Substitutions in a minibinder against PTS system cellobiose-specific transporter subunit IIA

The target was subunit IIA of the cellobiose-specific PTS transporter: MNPEEVQVAAFEIILNSGNGRTVIHEAFAAMREGNYEDAAQKLEEANDEILLAHQAQTRLLQEYAGGTEIKIEIIMVHAQDHLMTTMTLREVALEMLELYKKVG

The starting design was a 76-residue minibinder: GDDDDADDDEEDKEKKKKKIKEEKKKIKKILKKLEKKLEKADDDGDDEDDKLIPFIFLRWASNFLKFLDRQEKRAQ

Every structure and binding outcome below was predicted by computer, not measured.

The first mutant carried Trp60Thr and Phe67Trp. In the binder's second helix, Trp60 had packed against target Gln57, Met76 and Gln80, and Phe67 against target Ile50, Leu51, His54 and Met87. It scored far below the starting design, which was retained. No reliable bound structure emerged; removing one large ring and enlarging another may have spoiled the fit.

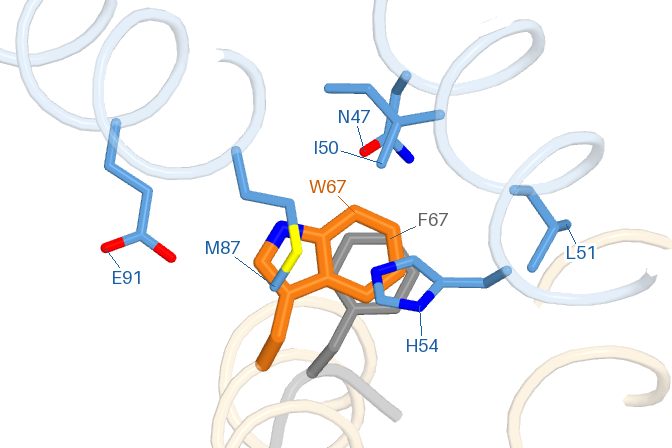
Phe67Trp with target Asn47, Ile50, Leu51, His54, Met87 and Glu91, the old side chain in gray, the new in orange and target residues in blue. These views use one predicted model apiece and draw its polar contacts as dashes; the text follows the consensus of the predictions, so the two can differ.

Next came Ile30Asn, Phe57Ile, Phe64Tyr and Arg74Leu. Ile30 had touched target Leu61 and Gln62, Phe57 a hydrophobic patch around target Tyr64 and Ile72, and Phe64 target Leu51 and His54, while Arg74 formed a salt bridge with target Glu44. The predicted loss was large. The binder could not be placed with confidence, leaving the cause unresolved.

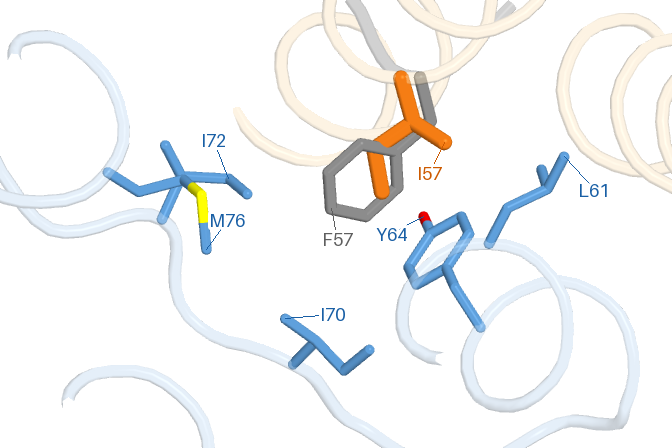
Phe57Ile with target Leu61, Tyr64, Ile70, Ile72 and Met76.

Phe67Tyr and Gln71Glu altered the ring beside target Ile50 and Met87 and an amide that hydrogen-bonded to target Asn47. Predicted binding improved, and this became the best design so far. Tyr67 kept much of the packing and hydrogen-bonded to target Asn47 and Arg90, while Glu71 formed a salt bridge with that arginine, despite lying near target Glu44. Both plausibly suited the polar edge of this patch.

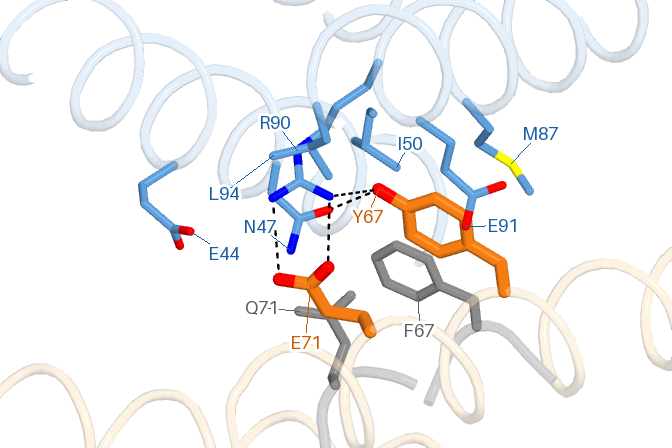
Phe67Tyr and Gln71Glu with target Glu44, Asn47, Ile50, Met87 and Arg90.

On that background, Glu23Tyr, Ile30Leu, Lys33Glu and Leu34Tyr changed the first helix. Glu23 had grazed target Gln55 and Thr58, and the others lay along target Leu61, Gln62, Tyr64 and Ala65. Predicted affinity decreased sharply. No dependable complex was obtained, though the added rings may have crowded the helix.

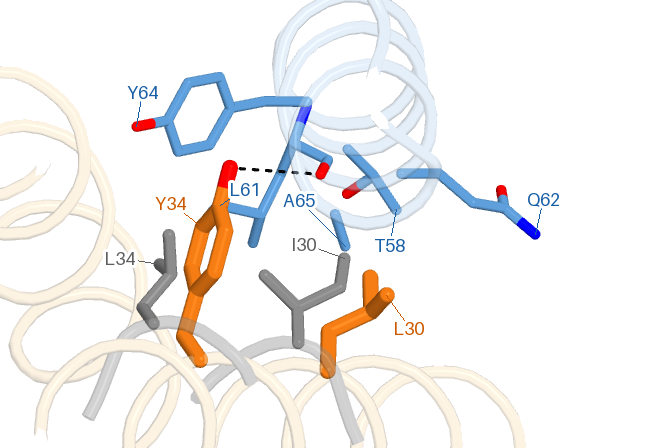
Leu34Tyr and Ile30Leu with target Leu61, Gln62, Tyr64 and Ala65.

Asp4Ile and Ala6Glu replaced residues near the binder's N-terminus that had no steady target contact. Predicted binding was essentially unchanged, and neither was kept. The new side chains also stayed clear of the target.

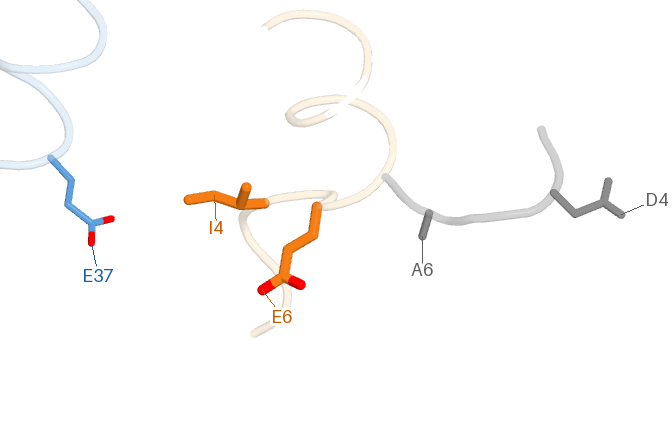
Asp4Ile and Ala6Glu with target Glu37, the old binder overlaid on the new pose.

Another mutant combined Lys19Met, Ile27Val, Leu34Tyr and Glu71Asp. The original residues had, respectively, packed on target Leu51, brushed Thr58, packed on Tyr64 and paired with Arg90. It was a much poorer predicted binder. Tyr34 hydrogen-bonded to the backbone of target Leu61 and Asp71 kept the salt bridge, but binder Ile56 and Phe57 lost contact with target Ile72 and Ile70, respectively. The bulkier residue 34 may have disturbed its neighbors.

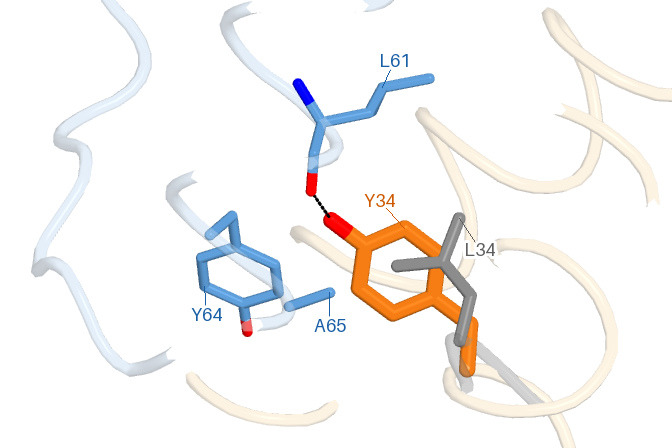
Leu34Tyr with target Leu61, Tyr64 and Ala65.

Asp2Asn changed a loop residue without steady contacts, and Arg74Tyr replaced an arginine that paired with target Glu44 and packed on Leu94, near the like-charged Arg90. The result was a large predicted loss. Tyr74 kept only the Leu94 contact, so the salt bridge may have been given up without adequate compensation.

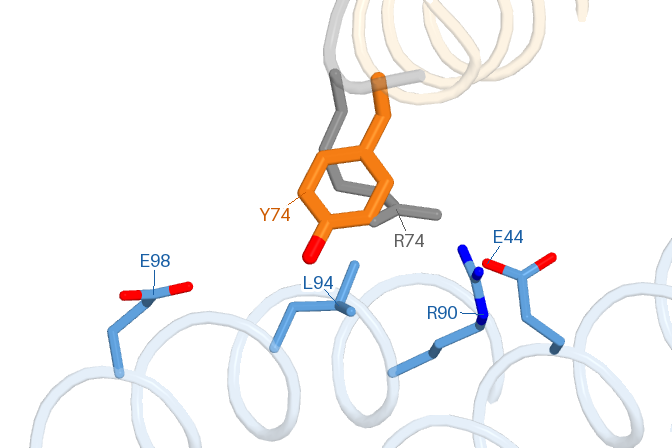
Arg74Tyr with target Glu44, Arg90, Leu94 and Glu98.

Leu34Phe, Lys37Thr and Pro54Phe, all at positions touching target Tyr64, were tried with Glu71Asp, opposite target Arg90. This mutant scored below the best design so far. Phe34 packed on target Leu61 and Tyr64 and Asp71 held its salt bridge, but Thr37 and Phe54 contributed little. Binder Phe57 came away from target Tyr64, Ile70 and Ile72, a likely cost.

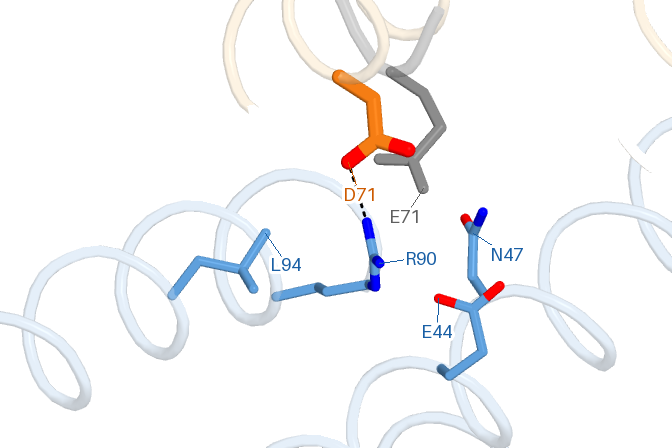
Glu71Asp with target Glu44, Asn47, Arg90 and Leu94.

Lys16Glu and Arg70Glu reversed two charges. Lys16 had formed salt bridges with target Glu44 and Asp48, and Arg70 with target Glu91. Predicted affinity decreased. Glu16 now faced like charges and Glu70 had no steady partner, suggesting that these acidic sites prefer basic neighbors.

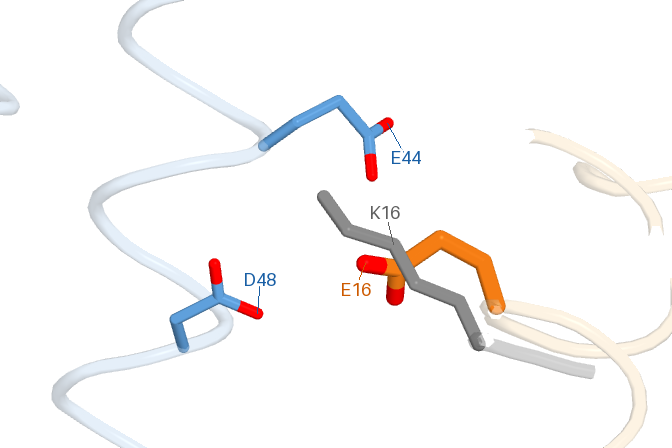
Lys16Glu with target Glu44 and Asp48.

Lys19Gln, at a position packing on target Leu51, was paired with Arg74Tyr, beside target Glu44 and Leu94. Predicted binding was reduced. Tyr74 packed on target Leu94 and hydrogen-bonded to Glu95, but the salt bridge was gone. Gln19 only skimmed target Leu51, which binder Phe64 also left, so thinner packing may have contributed.

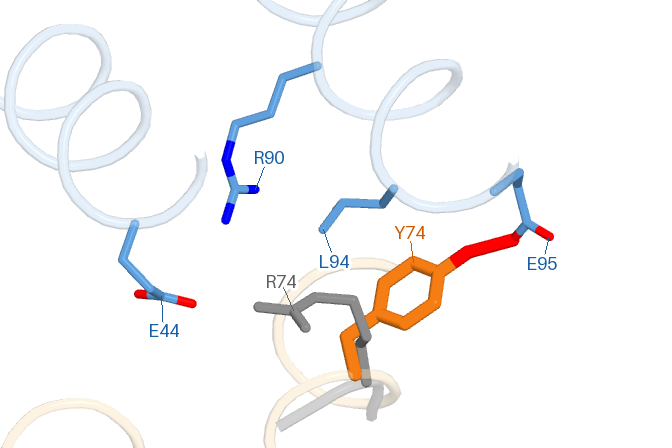
Arg74Tyr with target Glu44, Arg90, Leu94 and Glu95.

Ile30Leu and Ile53Tyr replaced residues lying on target Leu61 and Gln62, and on target Tyr64 and Ile72, respectively. The mutant scored about level with the best design so far and was set aside. Leu30 kept the same partners. Tyr53 added contacts with target Ile70 and Lys71 and a hydrogen bond to the Ile72 backbone, but binder Phe57 lost target Ile70, perhaps offsetting them.

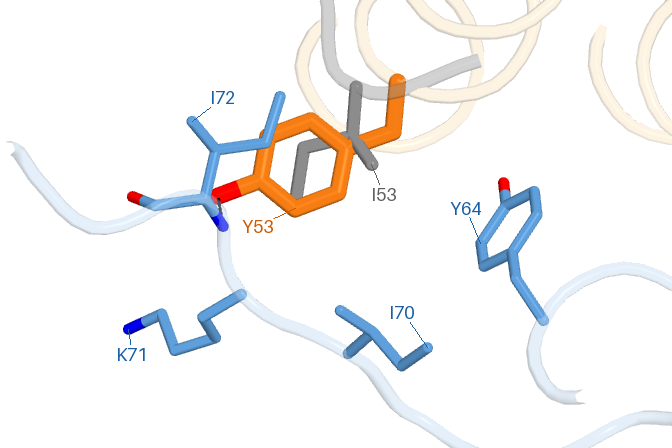
Ile53Tyr with target Tyr64, Ile70, Lys71 and Ile72.

Pro54Gln and Ile56Val altered residues that packed on target Tyr64 and Ile72, respectively. There was no clear predicted gain or loss, and neither was carried forward. Both contacts survived, and Gln54 added a hydrogen bond to target Tyr64, so these positions appeared tolerant.

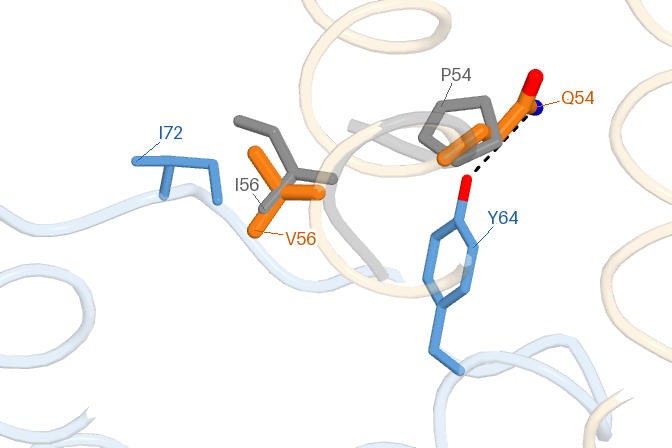
Pro54Gln and Ile56Val with target Tyr64 and Ile72.

Ile53Ser, Pro54Val and Ile56Leu revisited the residues on target Tyr64 and Ile72, while Glu71Gln neutralized the partner of target Arg90. Predicted affinity held steady, leaving the best design so far in place. Ser53 made only light contact, but Val54 and Leu56 maintained their packing. Gln71 hydrogen-bonded to target Arg90 and Glu91, which may have stood in for the salt bridge.

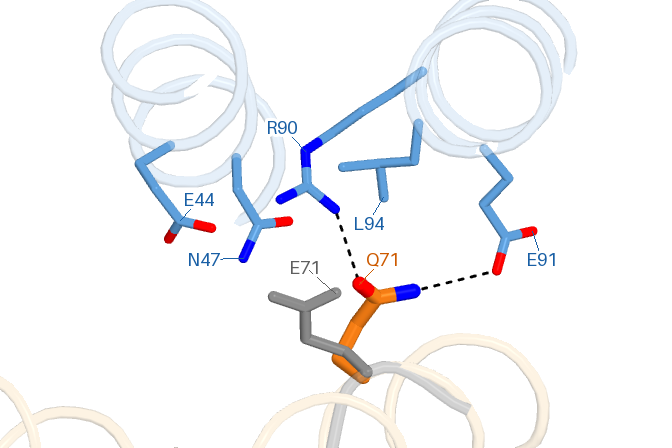
Glu71Gln with target Glu44, Asn47, Arg90 and Glu91.

Phe64Met, Leu68Met, Arg70Val and Arg74Met came together. Phe64 had packed on target Leu51 and His54, Leu68 had grazed Leu51, and the arginines had paired with target Glu91 and Glu44. This was a poorer predicted binder. Met64 spread across target His54, Gln57, Thr58 and Leu61, and Met68 packed on Leu51 and His54, but losing the salt bridges probably outweighed this.

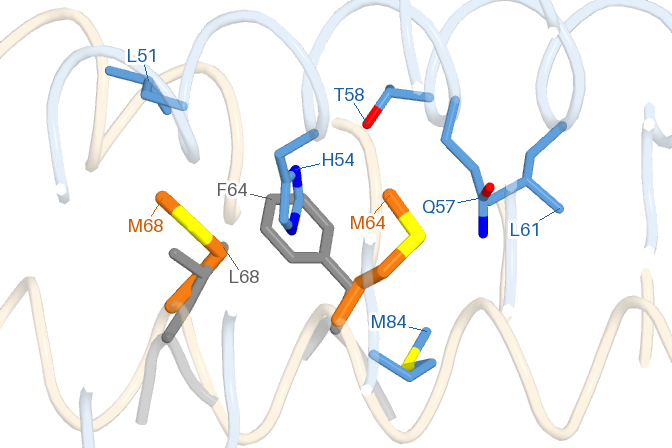
Phe64Met and Leu68Met with target Leu51, His54, Gln57, Thr58 and Leu61.

Phe64Asn and Glu71Pro removed the ring on target Leu51 and His54 and the charge facing target Arg90. A predicted loss followed. Asn64 hydrogen-bonded to target His54 and Gln57, whereas Pro71 had no steady contact. Proline lacks the backbone NH that a helix uses for hydrogen bonding, so it may also have distorted the binder.

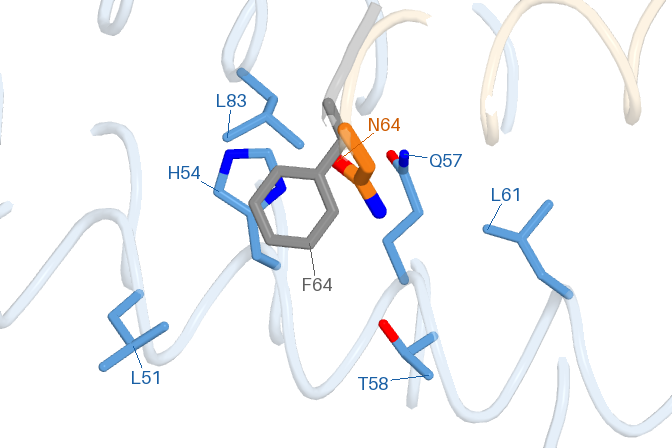
Phe64Asn with target Leu51, His54, Gln57 and Thr58.

Leu68Ile, Arg70Asp, Glu71Lys and Arg74Phe changed a light contact with target Leu51 and the partners of target Glu91, Arg90 and Glu44. Predicted binding was greatly reduced. Lys71 paired with target Glu44 but sat near Arg90, Asp70 faced target Glu91, and Ile68 and Phe74 made no steady contact. Like-charge repulsion and lost packing were plausible causes.

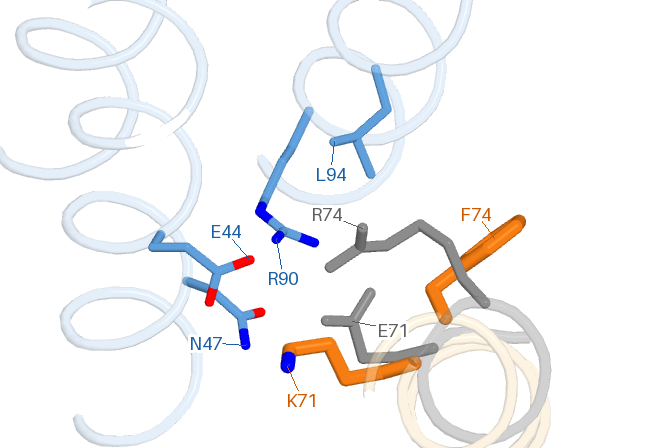
Glu71Lys and Arg74Phe with target Glu44, Asn47, Arg90 and Leu94.

Phe64Arg and Leu68His replaced the ring on target Leu51 and His54 and the leucine brushing Leu51. Predicted affinity increased, making this the best design so far. Arg64 packed on target His54 and hydrogen-bonded to its backbone and to Gln57 and Thr58, while His68 touched the target only lightly. A long side chain with a polar tip probably suited this site, although Arg64 was not tested alone.

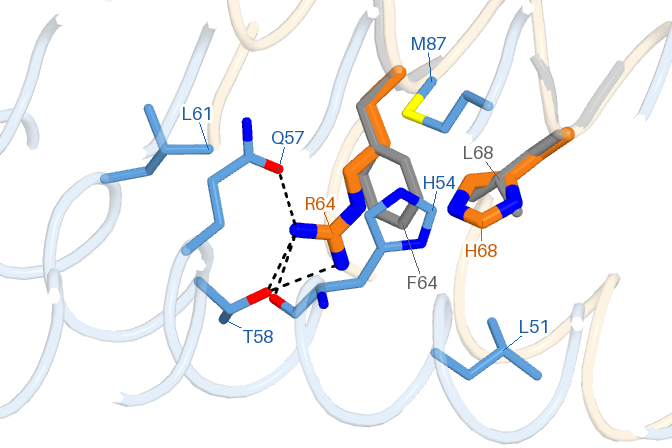
Phe64Arg and Leu68His with target Leu51, His54, Gln57 and Thr58.

Onto this design went Asp4Ile, Arg59Phe, Arg74Tyr and Ala75Leu. Of the old residues, only Arg74 had steady contacts, chiefly with target Glu44 and Leu94. The mutant scored above the best design so far and took its place. Phe59 packed on target Met84, and Tyr74 packed on target Leu94 and hydrogen-bonded to Glu98; Ile4 and Leu75 had no steady partners. Since Tyr74 had appeared in two poorer mutants, the gain may have come from Phe59, the different hydrogen bond or the changed background.

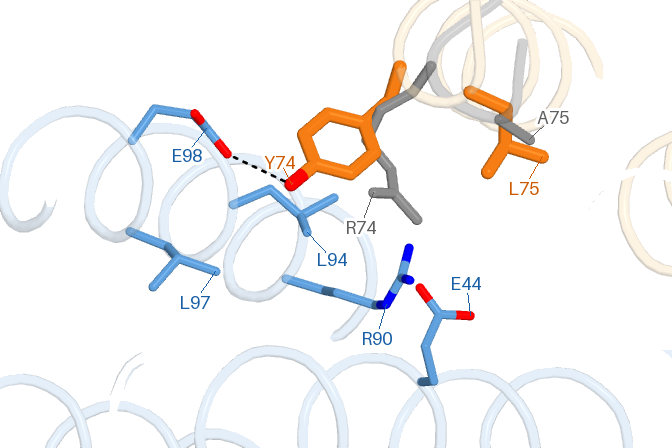
Arg74Tyr and Ala75Leu with target Glu44, Arg90, Leu94, Leu97 and Glu98.

Phe57Leu and Arg64Pro then replaced the ring among target Leu60, Tyr64, Ile70 and Ile72 and the arginine bonded to target His54, Gln57 and Thr58. Predicted affinity fell steeply, and both were discarded. No trustworthy pose was found, consistent with a smaller hydrophobic anchor and a proline in mid-helix.

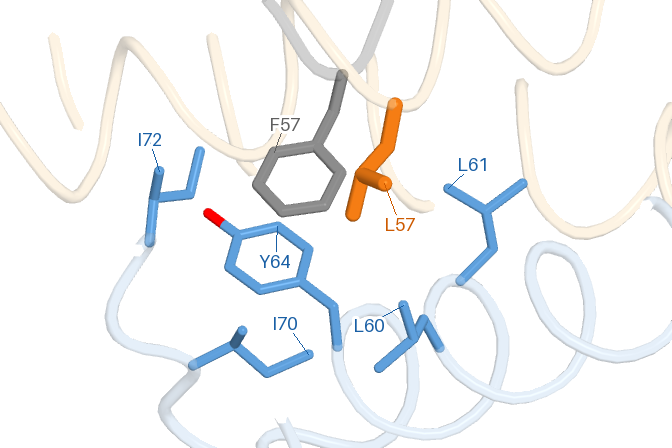
Phe57Leu with target Leu60, Leu61, Tyr64, Ile70 and Ile72.

The best design overall carried Asp4Ile, Arg59Phe, Phe64Arg, Phe67Tyr, Leu68His, Gln71Glu, Arg74Tyr and Ala75Leu. It was a far better predicted binder than the starting design, with a confidently modelled interface: GDDIDADDDEEDKEKKKKKIKEEKKKIKKILKKLEKKLEKADDDGDDEDDKLIPFIFLFWASNRLKYHDREEKYLQ

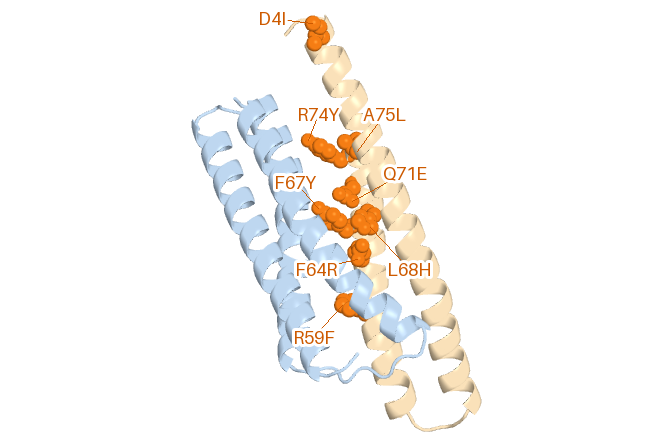
The final complex, with the target in pale blue, the binder in pale orange and side chains that differ from the start as orange spheres.

Against this target, the predictions favor a hydrophobic core on the second helix, with binder Phe57 against target Tyr64, Ile70 and Ile72, Trp60 against target Met76 and Gln80, and Phe59 against target Met84. From the first helix, Ile30 and Leu34 cover the stretch from target Leu61 to Ala65. Further along, they favor side chains that both pack and hydrogen-bond: binder Arg64 at target His54, Gln57 and Thr58, and Tyr67 at target Asn47, Met87 and Arg90. Binder positions 16 and 70 suit positive charges facing target Glu44 and Glu91, and position 71 suits glutamate or glutamine near target Asn47 and Arg90. Tyrosine at 74 succeeded in only one combination, while 53, 54 and 56 accepted several side chains.

The predictions disfavor smaller residues at binder positions 57 and 60, aromatic rings at 34, prolines at 64 or 71, and acids at 16 or 70. Each of these came with other substitutions, so their individual costs remain inferred.